The site on this Rhodobacterales anti-sigma factor antagonist poses a problem of mixed chemistry. Leucine, valine and methionine side chains lie beside serines and aspartates, with arginines and lysines nearby. A binder must cover the nonpolar surface while compensating any polar groups it takes out of water.

Target sequence: MDVRLDIEPIPDGLIVKVCASRVDAAAALAFRDAFRQATAKTEGARVILDMEDVTFLDSSGLGTLVAMRKSLGQDRQLELTSLSPLVDKVLRLTAMDKVFAIHPNKTAALNQSA

Starting minibinder, 92 residues: SNIEKLKRIIKELAEDYDEEEREILKSFLKYIEKHKDSKEVRVLLESLSDDELRQFIKDLVDVTEAGKPENMERIFKTLIKMKYIYIQELNQ

The predicted pose of the binder on its target:
């Protein structure tokens, strides 16, 4: 399964847009690989995952977000933005909303200093 | 039995994990044994292939490790429920 991530550089890092409606068991490995490739050899402390298009996240999708965070190492932060109501609920039910910096939209994320 | 299958998979995964991850596996097994009569746990164990169950446990360990210890069972319950819903969707 091929997945698409759109990359936008920003002064302190990059925005990675998930161009899919579902991050689930069928897509999880492909997203992890694409994210690792997209963020390899890039610089900056902030990696902002734009999830505006994502309307579904299962347990494998949540594991994917955690794996993406781990792949960045200790010097880079994975931030999330534009969460749908379902994705937001899953993060709160698992207390993973305490693990990620979460912004309501890209504008709010870009107005934050790292 | 399904529990014996789970124990075998957990033992295999543990070979590559550190002490913290192994403690999560132990806690997960205890949780499953405590809740073995629930529909969500039964469907999880009956419906996933060995590879699917292995991947579910890997994801569960990663999520739990990223979180706080006091949220461990909340994470287990939620991830099992999410997988249960996914399995039910595939069977439609």
């Amino acid at each position: 399964m091929d997945v698409r991530l759109d990359i936008e550089p920003i002064p302190d890092g990059l925005i990675v847009k998930v161009c899919a409606s579902r991050v689930d068991a069928a897509a999880a490995l492909a997203f992890r690989d694409a994210f690792r490739q997209a963020t390899a050899k890039t610089e900056g402390a902030r990696v902002i995952l734009d999830m505006e298009d994502v309307t579904f996240l299962d347990s494998s999708g949540l594991g994917t977000l955690v794996a993406m965070r781990k792949s960045l190492g200790q010097d880079r932060q994975l931030e999330l933005t534009s969460l749908s109501p379902l994705v937001d609920k899953v993060l709160r039910l698992t207390a993973m909303d305490k693990v990620f910096a979460i912004h309501p939209n890209k504008t709010a994320a870009l107005n934050q200093s790292a | 039995s399904n529990i014996e299958k789970l124990k075998r998979i957990i033992k295999e995964l543990a070979e590559d994990y550190d002490e913290e991850e192994r403690e999560i596996l132990k806690s997960f097994l205890k949780y499953i044994e405590k809740h073995k009569d629930s529909k969500e746990v039964r469907v999880l164990l009956e419906s996933l292939s060995d590879d699917e169950l292995r991947q579910f446990i890997k994801d569960l360990v990663d999520v739990t490790e990223a979180g706080k210890p006091e949220n461990m069972e909340r994470i287990f319950k939620t991830l099992i429920k999410m997988k249960y819903i996914y399995i039910q969707e595939l069977n439609q």

The binder meets the site mainly through helices 4 and 5. All structures and binding changes here are computational predictions, not measurements. Substitutions are always in the binder, and each mutant is compared with the incumbent, the best design so far.

## Mutant 1: G67->L

With G67->L, the incumbent is predicted to remain by far the better binder. The helix 4 glycine grazes target M96 and V99, while leucine presses against both and A95. However, binder V63 loses target M96, and binder R74 and I75 also lose contacts, suggesting that the bulk displaces its neighbours.

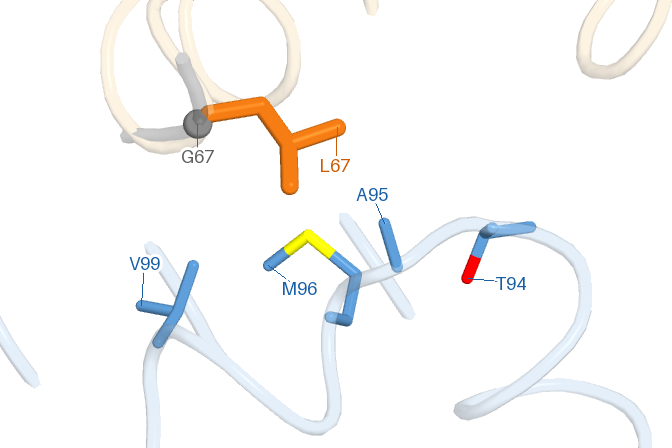
G67->L, with the old residue in gray, the new in orange, and target T94, A95, M96 and V99 in blue. In every panel, a dashed line is a polar contact in that particular model; the text follows the consensus of the predictions, so the two can differ.

## Mutant 2: F56->I/E65->K/K83->P

Grafting F56->I/E65->K/K83->P onto the incumbent greatly loosens its modelled grip. On helix 4, isoleucine barely reaches target S59, where phenylalanine rested, and position 65 loses its light contact with target K70. Proline gives up lysine's marginal contacts around target D58 and may distort helix 5, though no substitution is isolated.

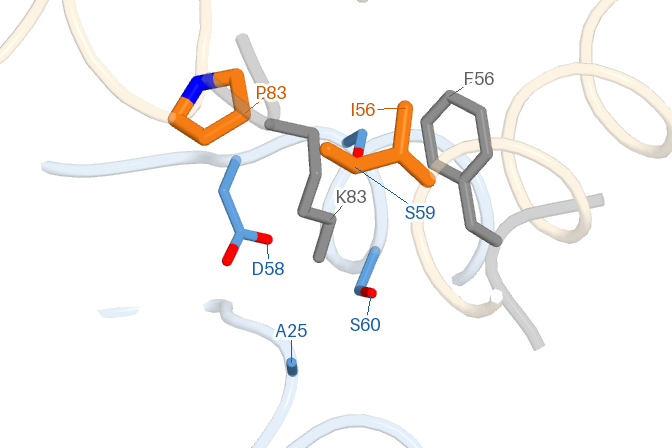
K83->P and F56->I near target A25, D58, S59 and S60.

## Mutant 3: D59->E/M82->F/Y86->L

Predicted binding after D59->E/M82->F/Y86->L is far worse than the incumbent's. In the incumbent, D59 pairs with target R32 and hydrogen-bonds to target S60, M82 covers target D58 and V90, and Y86 lies against target D24, A25, F56 and D58. The mutant cannot be placed reliably, so its contacts offer no explanation.

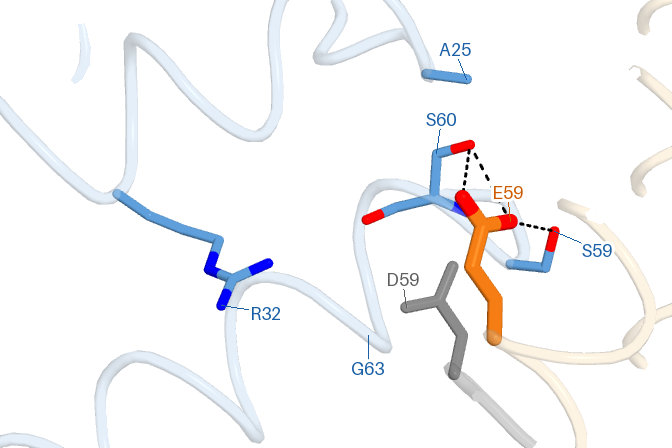
D59->E near target R32, S59, S60 and G63.

## Mutant 4: Q55->N/V63->D/L79->G

If Q55->N/V63->D/L79->G goes ahead, the incumbent is expected to be much the better binder. Binder Q55 only brushes target R32, but V63 sits against target L62 and M96, and L79 against target S59. No trustworthy binding arrangement emerges for the mutant. Burying a carboxylate and putting glycine in helix 5 are both plausible costs.

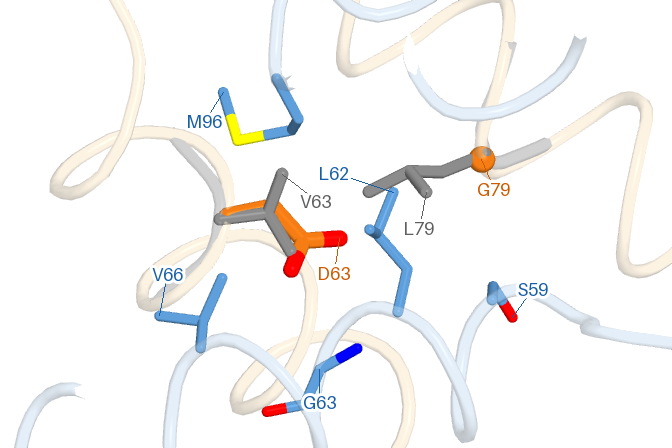
V63->D and L79->G, laid onto the incumbent's pose, near target S59, L62 and M96.

## Mutant 5: F56->M

Adding F56->M loosens the incumbent's predicted grip. The ring rests on target S59, which methionine only skims, and binder D59 and Y86 lose contact with target G63 and D58, respectively. A rigid aromatic may fill this space better than methionine or the earlier isoleucine.

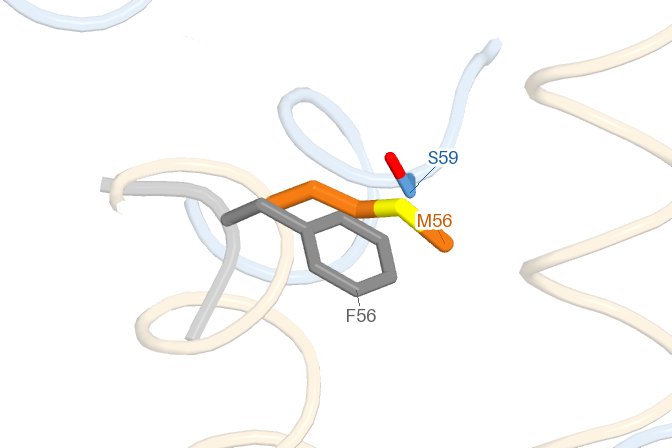
F56->M beside target S59.

## Mutant 6: V63->I/G67->A/I75->V

Computed binding after V63->I/G67->A/I75->V is better than the incumbent's, and all three substitutions carry forward. Isoleucine keeps target L62 and M96 and also reaches G63. Alanine lightly touches target T94, A95 and M96, while valine on helix 5 retains target T94. Binder A66 and T78 gain contacts as R74 and Y86 lose some. These one-carbon adjustments may refine the fit, but none can be credited alone.

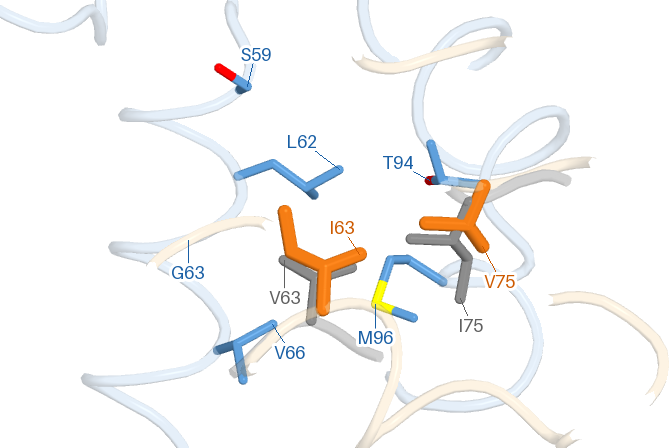
V63->I and I75->V near target L62, G63, T94 and M96.

## Mutant 7: F56->L/A66->S/A67->L

Against F56->L/A66->S/A67->L, the incumbent is predicted to bind far better. These helix 4 substitutions remove the ring from target S59, add a hydroxyl where alanine meets target M96 and V99, and put bulk back beside target A95. Each could hurt, but the mutant's placement is too uncertain to tell.

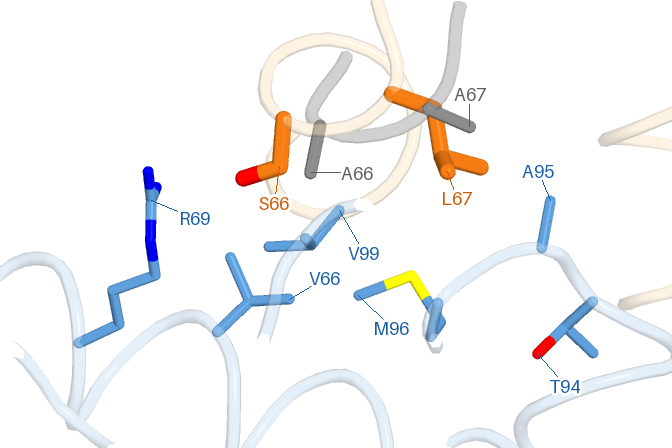
A67->L and A66->S near target V66, A95, M96 and V99.

## Mutant 8: K83->V

Grafting on K83->V sharply weakens the modelled grip. The helix 5 lysine grazes target D58 and S59, whereas valine makes no lasting contact. Binder V75 also loses target T94, although R74 gains contacts. These small shifts hardly explain so large a drop; lost charge attraction or valine's poor helix propensity may contribute.

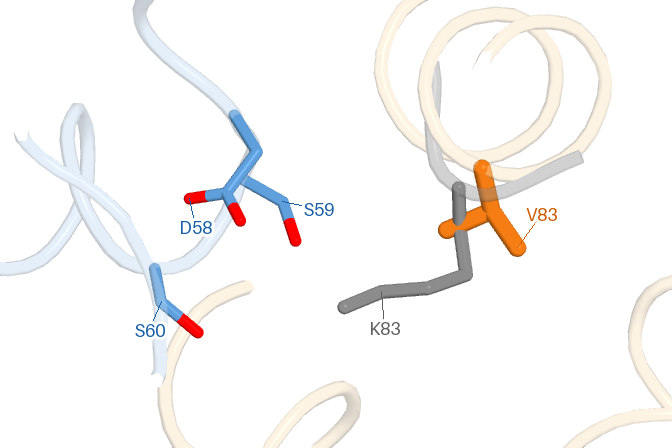
K83->V near target D58, S59 and S60.

## Mutant 9: P69->G

Predicted binding after P69->G surpasses the incumbent's, and the glycine is kept. Neither residue at this loop position holds the target, but neighbouring binder E70 gains a salt bridge to target K98. Binder R74 and M82 also gain contacts, while D59 and N71 each lose one. A more flexible loop may let the glutamate reach its partner.

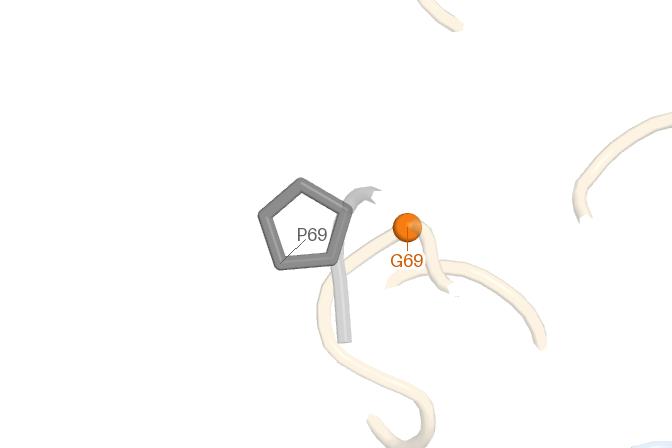
P69->G, with no target residue close enough to draw.

## Mutant 10: I63->V/E65->A/R74->Q

If I63->V/E65->A/R74->Q is made, the incumbent is expected to stay far ahead. Valine no longer reaches target G63, and alanine drops a faint contact with target K70. Glutamine still lies against target L93 but lacks arginine's hydrogen bond to its backbone. Together these losses apparently outweigh a regained salt bridge between binder D59 and target R32.

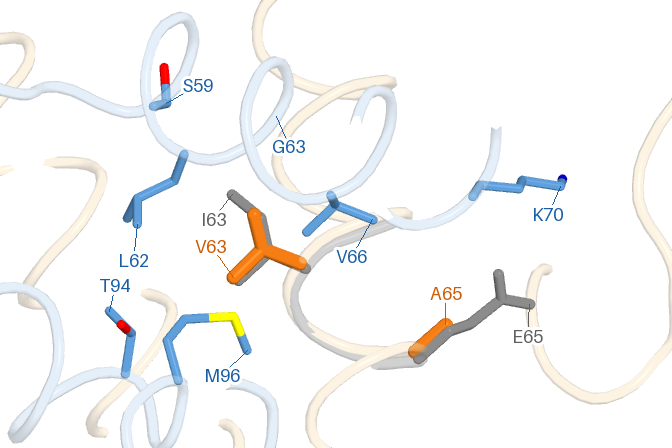
I63->V and E65->A near target L62, G63, K70 and M96.

## Mutant 11: E89->Q

Introducing E89->Q leaves the predicted grip about unchanged, so the incumbent stays. On helix 5, a salt bridge to target R22 becomes a hydrogen bond, suggesting that the charge is dispensable here.

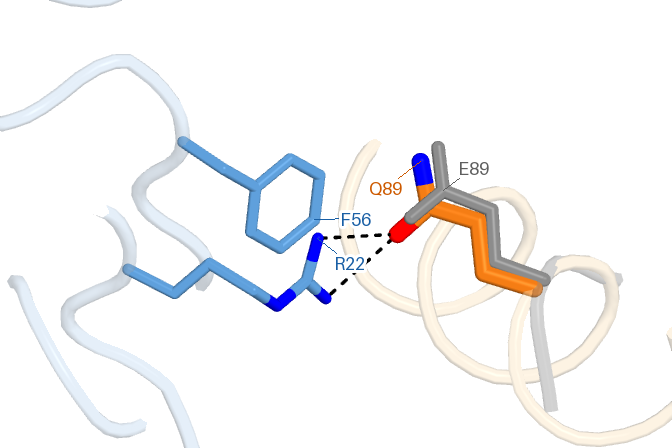
E89->Q near target R22 and F56.

## Mutant 12: A66->L

Modelled binding after A66->L is on par with the incumbent's, and alanine stays. Leucine keeps target V66 and M96 and adds V99, but binder D59 and I63 both lose target G63. The gain at one point on helix 4 may cancel the loss at another.

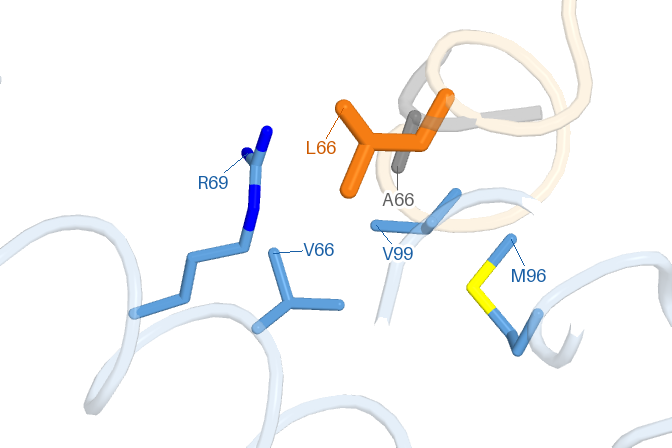
A66->L near target V66, R69, M96 and V99.

## Mutant 13: K83->A/I85->V/E89->K

With K83->A/I85->V/E89->K, the incumbent remains much the stronger predicted binder. By now binder K83 forms a salt bridge to target D58 and a hydrogen bond to target S60, I85 leans on target F56, and E89 pairs with target R22. None of the replacements keeps a steady contact. Shorter side chains and a lysine facing arginine may all contribute.

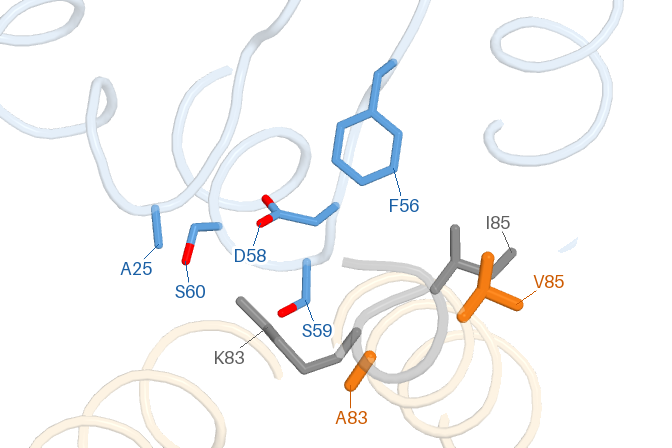
K83->A and I85->V near target F56, D58 and S60.

## Mutant 14: M82->Q

Grafting M82->Q onto the incumbent improves its computed grip, and glutamine carries forward. It gives up methionine's contacts with target F56 and L86, keeps D58 and V90, and hydrogen-bonds to the backbone of target L57. Satisfying that polar group from helix 5 plausibly repays the lost nonpolar contact.

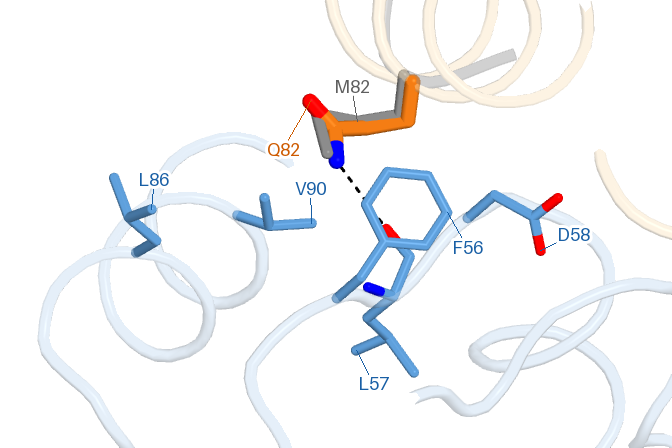
M82->Q near target F56, L57, D58, L86 and V90.

## Mutant 15: E89->D

Predicted binding after E89->D roughly equals the incumbent's, so glutamate stays. The shorter aspartate still pairs with target R22, perhaps because the arginine can adjust its reach.

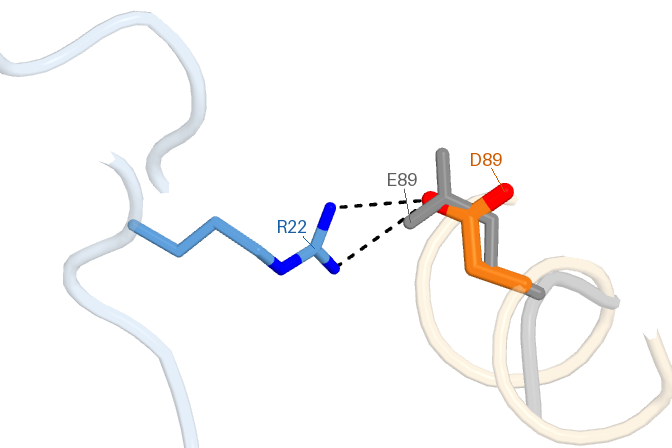
E89->D beside target R22.

## Mutant 16: E89->L

With E89->L, the incumbent is expected to be matched, and it is retained. Leucine loses the salt bridge and only brushes target R22. That ion pair probably contributes little, as is common where water competes for the charges.

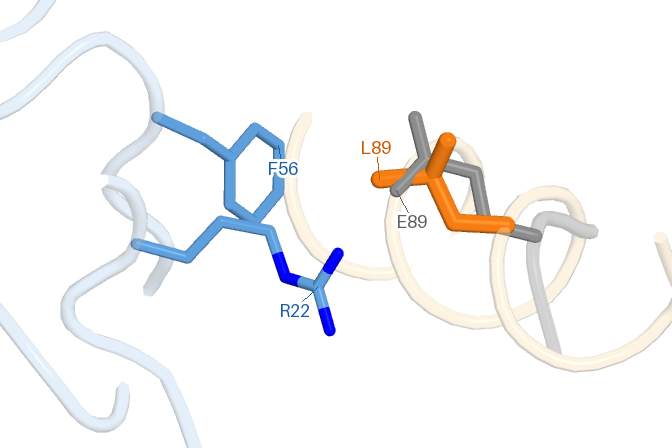
E89->L near target R22 and F56.

## The resulting design

The best design overall is mutant 14, which carries V63->I/G67->A/P69->G/I75->V/M82->Q. It is predicted to bind far better than the start, with a confidently modelled interface.

Final sequence: SNIEKLKRIIKELAEDYDEEEREILKSFLKYIEKHKDSKEVRVLLESLSDDELRQFIKDLVDITEAAKGENMERVFKTLIKQKYIYIQELNQ

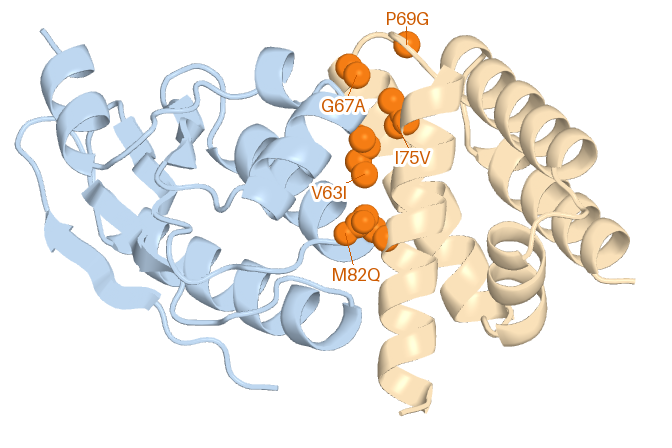
The final complex, with the target in pale blue, the binder in pale orange, and side chains that differ from the start as orange spheres.

## What this target wants

On binder helix 4, the predictions favor phenylalanine at 56 against target S59, isoleucine at 63 against target L62, G63 and M96, and a small residue at 67. The support for I63 and A67 is shared with V75, which meets target T94. Binder position 66 accepts alanine or leucine. In the following loop, glycine is favored at 69, possibly because it lets E70 reach target K98.

On helix 5, they favor glutamine at 82 for the backbone of target L57, and lysine at 83 for target D58 and S60. Binder R74 also bonds to the target backbone, while L79, I85 and Y86 supply packing, though none of these four is tested alone. Position 89 tolerates acidic, amide and leucine side chains alike.

The predictions argue against leucine at binder position 67, losing the ring at 56 and replacing the lysine at 83. Aspartate at 63, and glycine or proline within helix 5, also look risky, but that evidence comes only from combined substitutions.